The target is a transferase from Eubacteriales.

Target sequence: MNTVEEKLKRAQKLITKNISTEEMLEVLKIIGVGMTADEIESYRLWGDYMPLGDEHPYTKSERYLHILWELIDKVPLGINCTFAIPFRQTIAKNLFKKCGEGFVAAEGCRFNYGHQIEVGDNVSWNMGCYVDSKGGVSFGDFAMLTEYVKMGL

Starting sequence of the 88-residue minibinder: RRSSVRVRGIEIIIDRDDDGNVTVTVIDSNGDTDVFEFTREEIEEEENEGTATANDLTVTIRVYQDEEDPDSVIVEITIGGTIFAFRL

Here is the predicted structure of the unmutated complex.
């Protein structure tokens, strides 16, 4: 039995569109983050301070899902692709405005307003991608978001 | 076959017809449109590039044959240093 697989399956059951504070705290324990309910409820993200933050306000559960997305790359378990890839997919399925089958996001992918993102089927985001979703963004089926730096920049 | 992305107020529509020709349409927030056409023969011979300005950003389009699947085409869109790639 792979304890990483057991942790993942438990986290996936807790991560829902309307994730509660209690469920959030349990997911944080699974990924090794020690925060109190008061600390997590007072947590604010960069998107809360941006000029358009009032146009795309987070609900409590949306903010929790954004926090989990930011935290997975800051804990040792986030290096383990067996956990982190499906963990991000589960967040996306519960946070994005639309998330098709087969979405994959690699390590370091970030966004400001996940609830304004749409992805079709078999969309992939490569390492370190940033998605600015102010005003909404949608990726058609099979879109592959990459970070390329041309040789000789 | 068709794919699309809309980001930063820019809509990009990618279409590949039955002959293997690719059309990329770039539409800015004002509706100003740039269209790029790449024939199957051009795509097979070399990497092709187009450039537009949309919403004061440089949009670069690269079209080439997928090395791992020659029946597929890759369309790369660069906006402000971010690269989107579509497989058609």
């Amino acid at each position: 039995m792979n304890t990483v697989e057991e942790k993942l399956k438990r986290a996936q059951k807790l991560i829902t569109k309307n994730i509660s504070t209690e469920e959030m705290l349990e997911v944080l324990k699974i990924i090794g983050v020690g925060m109190t309910a008061d600390e997590i409820e007072s947590y604010r993200l960069w998107g809360d301070y941006m000029p358009l933050g009032d146009e795309h306000p987070y609900t409590k559960s949306e903010r929790y899902l954004h926090i989990l997305w930011e935290l997975i790359d800051k804990v040792p378990l986030g290096i383990n692709c067996t956990f982190a890839i499906p963990f991000r997919q589960t967040i996306a399925k519960n946070l994005f405005k639309k998330c098709g089958e087969g979405f994959v996001a690699a390590e370091g992918c970030r966004f400001n307003y996940g609830h304004q993102i749409e992805v079709g089927d078999n969309v992939s985001w490569n390492m370190g991608c940033y998605v600015d979703s102010k005003g909404g963004v949608s990726f058609g089926d099979f879109a592959m978001l990459t970070e390329y730096v041309k040789m000789g920049l | 076959r068709r794919s699309s992305v809309r980001v930063r107020g820019i809509e990009i529509i990618i279409d590949r017809d039955d002959d293997g020709n690719v059309t990329v349409t770039v539409i800015d927030s004002n509706g100003d449109t740039d269209v790029f056409e790449f024939t199957r023969e051009e795509i097979e011979e070399e990497e092709n590039e187009g450039t537009a300005t949309a919403n004061d950003l440089t949009v670069t389009i690269r079209v080439y044959q997928d090395e791992e699947d020659p029946d597929s085409v890759i369309v790369e869109i660069t906006i402000g240093g971010t690269i989107f790639a579509f497989r058609l």

All structures and binding outcomes described here are computational predictions, not measurements.

The first mutant combines V5L, in the binder's strand 1, with F84V, in strand 8, and is predicted to bind far better than the starting design. The starting design cannot be placed reliably on the target, so there are no earlier contacts to compare. In the mutant, Leu5 rests against the target's Phe139, and Val84 against its Leu145 and Met151. These aliphatic side chains plausibly suit the hydrophobic patch, although their separate contributions are unknown. This mutant becomes the parent.

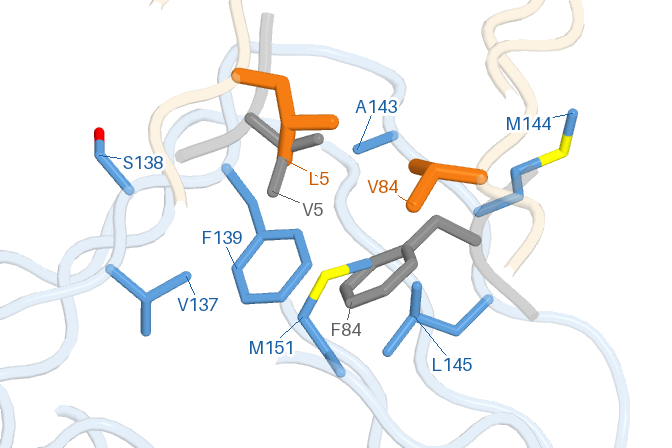
F84V and V5L near target residues Phe139, Leu145 and Met151, with old side chains in gray, new ones in orange and target residues in blue. Throughout, dashed lines are the polar contacts of just the one model drawn; the description keeps to bonds found in a majority of the models.

With R6D and R87E, predicted binding is weaker, and the parent is retained. Asp6 preserves the main-chain hydrogen bond that Arg6 makes with the target's Ser138, but loses the packing against that residue. In strand 8, Glu87 only grazes the target's Phe142 and Met144, as Arg87 does. Both mutations reverse a positive charge, and a carboxylate at position 6 may be unfavorable near the target's Glu118.

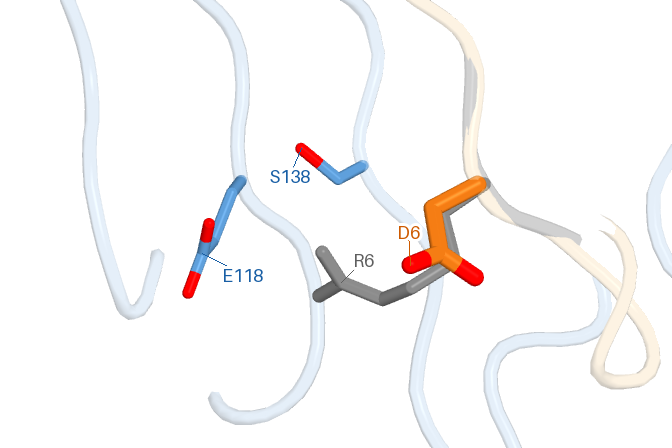
R6D with target residues Glu118 and Ser138.

Pairing R6Q with V84M gives a much poorer predicted binder, which is set aside. Gln6 reproduces the contacts of Arg6 with the target's Ser138. Met84 still meets the target's Leu145 and Met151 and also reaches Phe139, while the binder's Arg8 loses contact with the target's Gly152. The longer methionine may displace the binder, but removal of the charge at position 6 could also contribute.

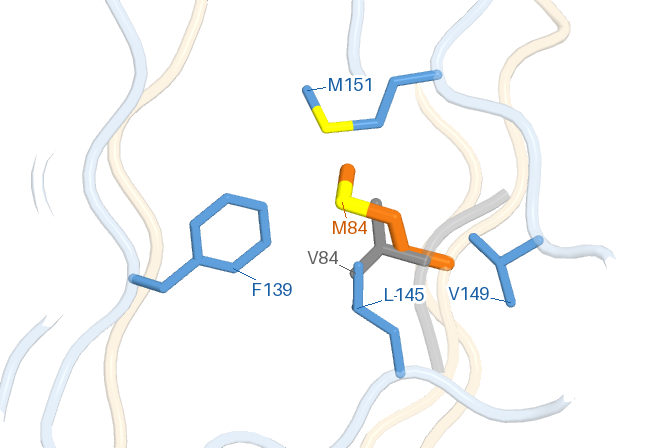
V84M near target residues Phe139, Leu145 and Met151, with the old binder superimposed on the new pose.

Predicted affinity decreases with R6N and A85V, and neither is carried forward. Asn6 keeps the backbone pairing with the target's Ser138 and exchanges packing against it for a further hydrogen bond. Val85, like Ala85, pairs with the backbone of the target's Met144 and lies against that residue, and the binder's Thr82 gains contact with the target's Lys150. These contacts offer no clear explanation, though a short, neutral amide may be an inadequate substitute for arginine.

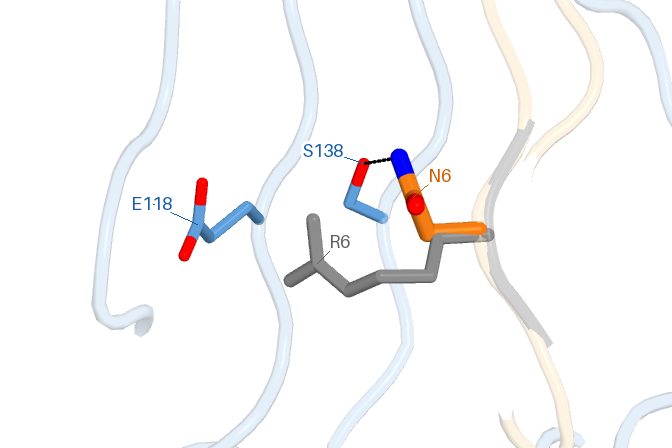
R6N with target residues Glu118 and Ser138.

The mutant carrying A85V and F86V is predicted to bind far worse, so the parent stands. Position 85 retains its contacts with the target's Met144. Val86 touches the target's Phe142 in addition to Ala143, the partner of Phe86, and the binder's Arg6 gains hydrogen bonds to the target's Gly135, Gly136 and Ser138. The added contacts do not account for the decline. One possibility is that valine cannot replace the broad nonpolar surface of the phenyl ring.

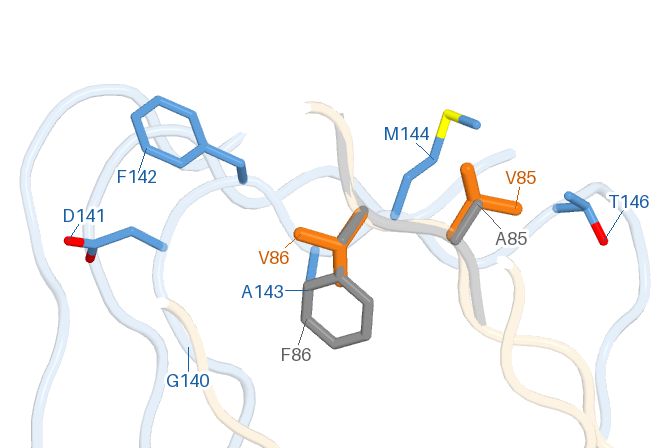
A85V and F86V beside target residues Phe142, Ala143 and Met144.

T82A, in strand 8, makes predicted binding stronger. Thr82 forms a hydrogen bond with the backbone of the target's Lys150 and lies against Met151. Ala82 gives up the bond but keeps the Met151 contact, and the binder's Val84 now also reaches the target's Ala143. Removing the branched threonine side chain may let the strand settle more closely onto the hydrophobic surface. The mutation is kept in the new parent.

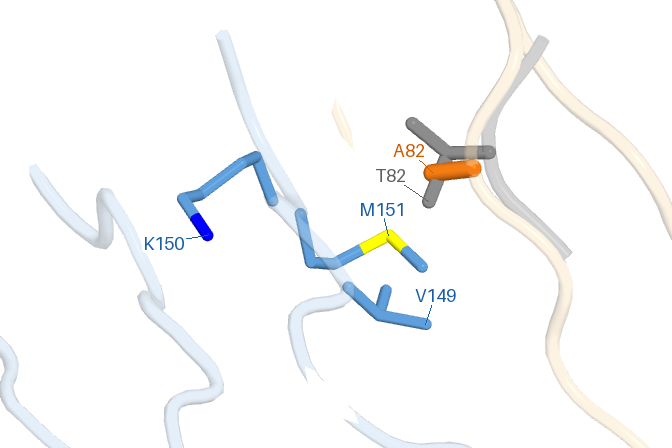
T82A beside target residues Val149, Lys150 and Met151.

When R6I is combined with F86W, predicted affinity decreases sharply, and the mutant is dropped. In the current parent, Arg6 forms a salt bridge with the target's Glu118, which Ile6 cannot make, although it preserves the Ser138 contacts. Trp86 keeps the contact with the target's Ala143 and adds packing against Phe142 and a hydrogen bond to the Asp141 backbone.

Elsewhere, the binder's Val7 gains contact with the target's Gly152 and its Ile83 bonds to the target's Thr146. However, Val84 separates from the target's Leu145 and Met151, and Ala85 no longer lies against Met144. The larger indole may shift strand 8, compounding the loss of the salt bridge.

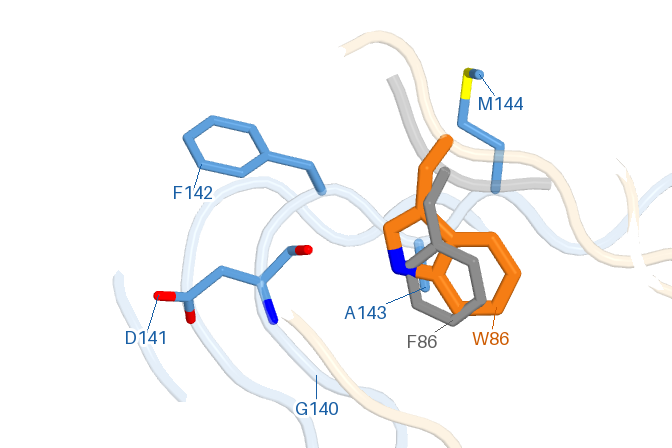
F86W near target residues Asp141, Phe142 and Ala143.

L5I together with V84M yields far weaker predicted binding and is not adopted. Ile5 adds the target's Met151 to the Phe139 contact made by Leu5. Met84 touches only Met151, whereas Val84 also engages the target's Ala143 and Leu145. The binder's Arg6 trades packing against the target's Ser138 for another hydrogen bond, and Ala85 loses its packing against the target's Met144. Methionine again appears to fit less well than valine, though L5I may share responsibility.

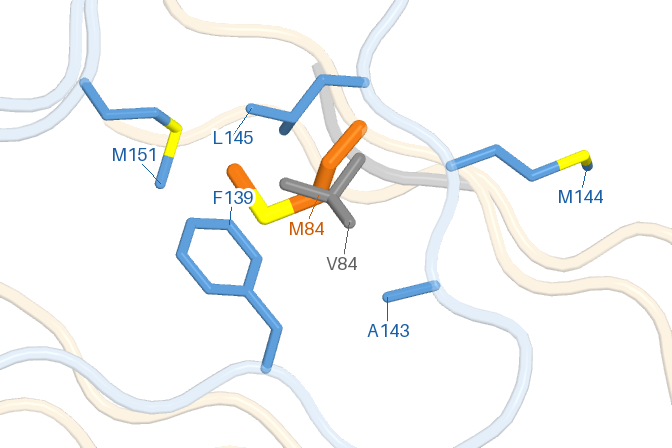
V84M with target residues Ala143, Leu145 and Met151.

The R6L and V84I mutant is a much poorer predicted binder, leaving the parent unchanged. Leu6 retains only the main-chain bond to the target's Ser138, losing both the packing there and the salt bridge to Glu118. Ile84 stays against the target's Leu145 and Met151 but not Ala143, and the binder's Ala82 parts from Met151. Even one extra carbon at position 84 may disturb the fit, although this cannot be separated from the loss of arginine.

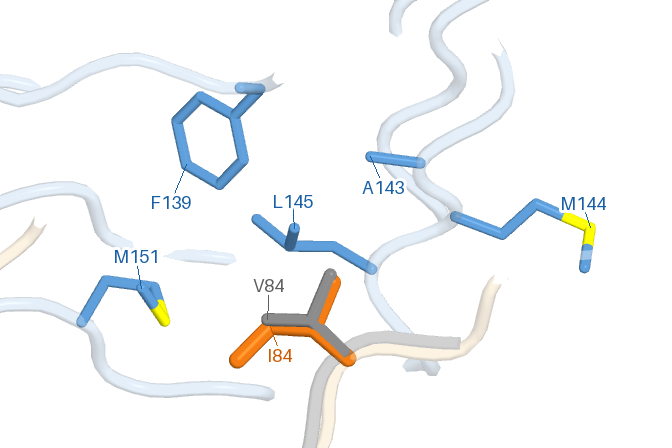
V84I with target residues Ala143, Leu145 and Met151.

Introducing R8F and F86Y makes predicted binding much weaker, and both are discarded. Arg8, in the loop after strand 1, lies along the target's Gly152 and Leu153 and forms a hydrogen bond with the Leu153 backbone. Phe8 maintains the packing but has no side-chain donor. Tyr86 meets the target's Ala143 as Phe86 does, while the binder's Val84 loses the target's Met151. The missing bond, the added tyrosine hydroxyl or both could be responsible.

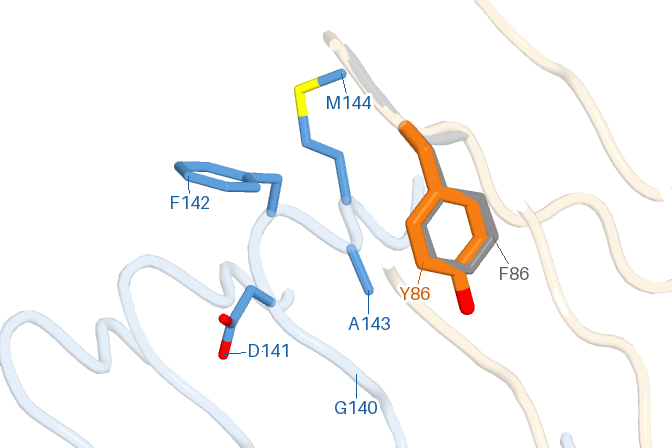
F86Y near target residues Phe142, Ala143 and Met144.

V84F, which restores the starting residue, is paired with A85E, and the mutant is predicted to bind far worse. Phe84 keeps the target's Leu145 and Met151 but exchanges Ala143 for Phe139. Glu85 preserves the backbone bond to the target's Met144, while its packing moves to Thr146. The binder's Arg6 and Ala82 also lose their packing against the target's Ser138 and Met151, respectively. This suggests that the ring holds the binder away from the surface, though the new charge may matter too. The parent is retained.

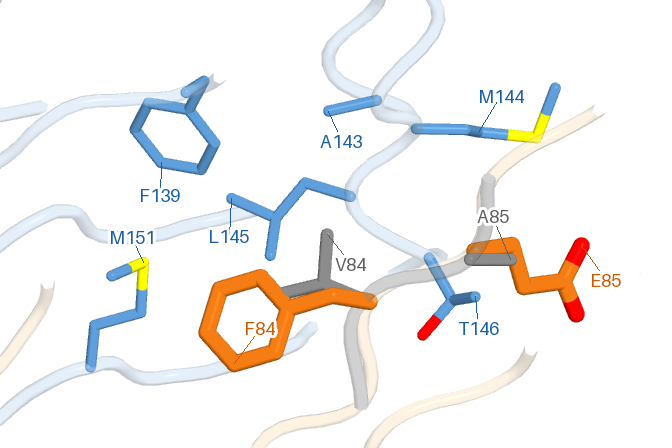
V84F and A85E near target residues Phe139, Met144, Leu145, Thr146 and Met151.

On its own, S3H causes a large decrease in predicted affinity and is rejected. Ser3, in strand 1, forms a hydrogen bond with the backbone of the target's Asp141, whereas His3 lies against Phe142 instead. The binder's Arg2 and Ile83 gain backbone bonds to the target's Asp141 and Thr146, respectively, but Val84 loses the target's Leu145. The small serine hydroxyl seems to hold this end of the strand in a way that the bulkier imidazole cannot.

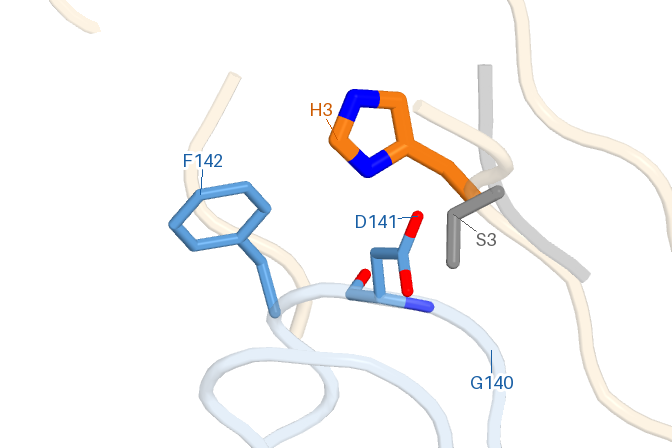
S3H beside target residues Gly140, Asp141 and Phe142.

The combination of D28N and I83P is a better predicted binder and becomes the parent. Position 28, in strand 3, has no persistent target contact as either residue. Ile83 only skims the target's Met144, Leu145, Thr146 and Val149, whereas Pro83 sits against Val149. The binder's Ala85 meanwhile loses its packing against the target's Met144. Proline may provide a compact nonpolar contact and restrain the backbone, but an indirect effect of removing the charge at position 28 cannot be excluded.

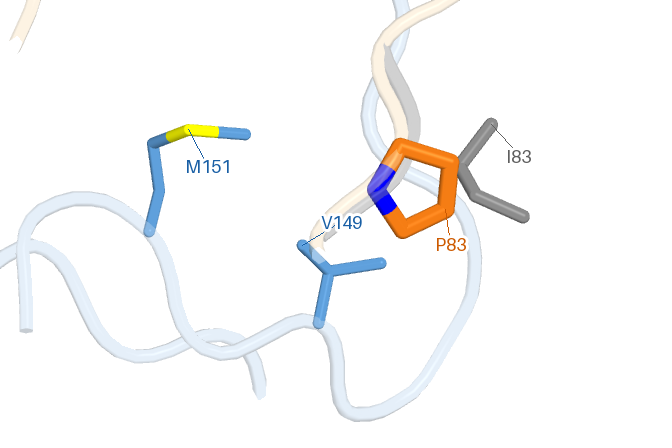
I83P with target residues Val149 and Met151.

With R8Y and V84M, predicted binding is far weaker, so the parent stays. Tyr8 lies against the target's Met151 and Gly152 and bonds to the Gly152 backbone, abandoning the contacts of Arg8 with Leu153. Met84 retains the target's Ala143, Leu145 and Met151 and adds Phe139. Methionine here has now accompanied a large decline with different partner mutations, which suggests a poor fit however widely it reaches, though the loss of Arg8 may also count.

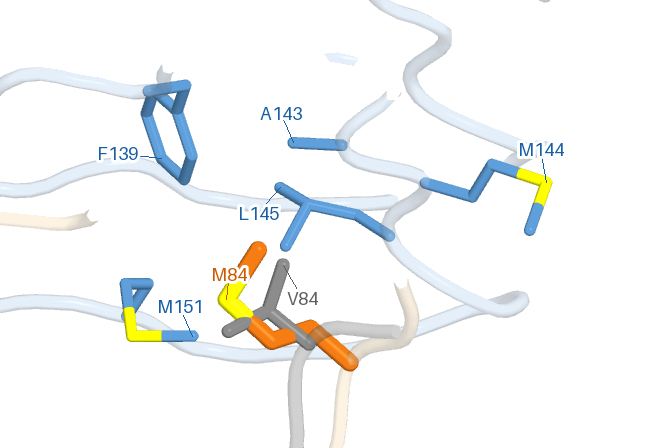
V84M among target residues Phe139, Ala143, Leu145 and Met151.

A mutant bearing R1Y and S3G is predicted to bind much worse and is not kept. At the beginning of strand 1, Tyr1 lies against the target's Phe142, as Arg1 does. Gly3 loses the serine's hydrogen bond to the backbone of the target's Asp141 and makes only marginal contact there. Taken with S3H, this points to a need for the serine hydroxyl, although glycine's flexibility and the change at position 1 may contribute.

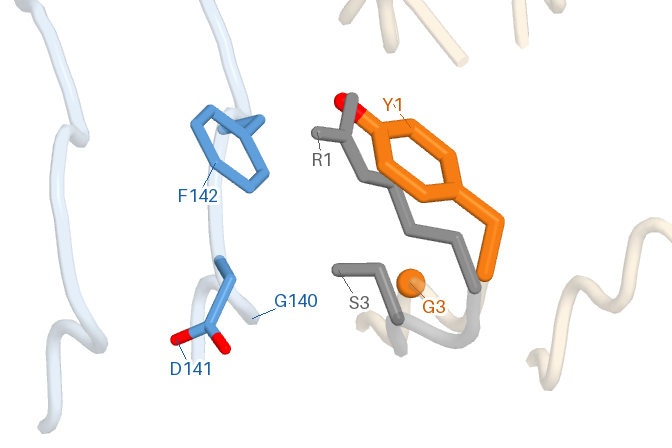
R1Y and S3G near target residues Gly140, Asp141 and Phe142.

S4N with A82S leaves predicted affinity essentially unchanged, and the parent is retained. Asn4 makes the same main-chain bond to the target's Gly140 as Ser4, an interaction that needs no particular side chain. Ser82 keeps the contact of Ala82 with the target's Met151 and recovers the hydrogen bond to the Lys150 backbone that threonine made. That bond brings no evident gain, which supports the inference that T82A helps by removing bulk.

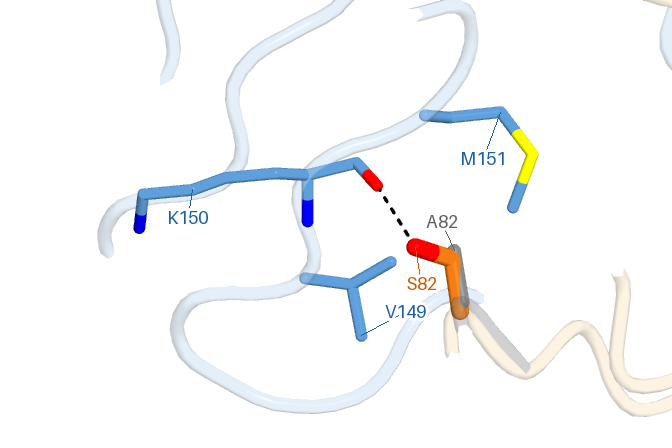
A82S beside target residues Val149, Lys150 and Met151.

F86M alone produces a far poorer predicted binder and is set aside. Met86 contacts the target's Ala143 just as Phe86 does, so the contacts do not explain the result. A flexible thioether may cover the surface, or support the binder's fold, less well than a rigid phenyl ring. Because the mutation is isolated, it also makes position 86 a likelier contributor to the declines seen with valine, tryptophan and tyrosine.

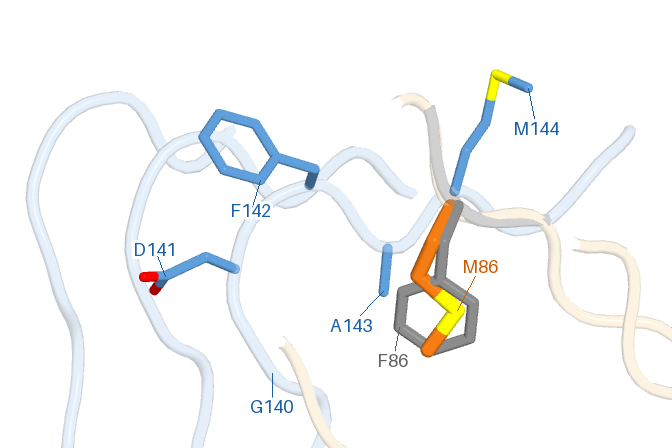
F86M near target residues Phe142, Ala143 and Met144.

Tested by itself, A85V is predicted to bind about as well as the parent and is not carried forward. Val85 preserves the backbone bond of Ala85 to the target's Met144 and adds packing against that residue, without evident benefit. This tolerance suggests that R6N and F86V drive the declines in the earlier mutants containing A85V, although those have a different parent.

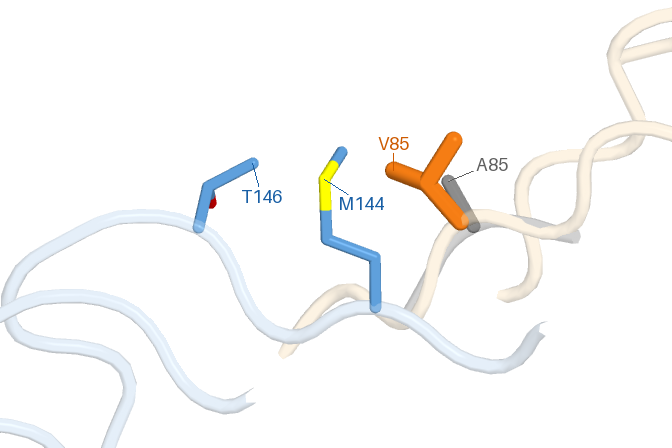
A85V with target residues Met144 and Thr146.

The best design overall carries V5L, D28N, T82A, I83P and F84V. It is predicted to bind far better than the starting design, with a confidently modelled interface.

Final sequence: RRSSLRVRGIEIIIDRDDDGNVTVTVINSNGDTDVFEFTREEIEEEENEGTATANDLTVTIRVYQDEEDPDSVIVEITIGGAPVAFRL

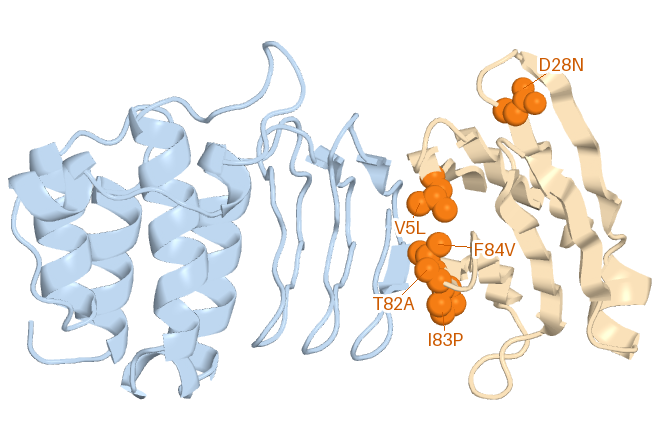
The whole final complex, with the target in pale blue, the binder in pale orange and the side chains that differ from the start as orange spheres.

Against this target, the predictions favor a binder that pairs backbone to backbone with Ser138, Gly140 and Met144, here through binder positions 6, 4 and 85. Between these anchors, they favor aliphatic side chains of closely matched size. The binder's Leu5 covers the target's Phe139, Val7 meets Val137 and Met151, and Val84 fits among Ala143, Leu145 and Met151. Alanine or serine at position 82 suits the target's Met151, and proline at position 83 lies well against Val149. Phenylalanine is preferred at position 86, over the target's Ala143.

Around this core, the favored polar residues on the binder are Ser3 for the target's Asp141 backbone, Arg6 for Glu118 and Arg8 for the Leu153 backbone. Every mutant that replaces one of these or Phe86, or enlarges Val84, has weaker predicted binding, so such changes are best avoided, although only S3H and F86M are tested alone. Positions 4 and 85 appear to tolerate modest, uncharged substitutions. Extra contacts do not in themselves improve predicted affinity, and the predictions favor preserving these polar interactions and the close fit of strand 8.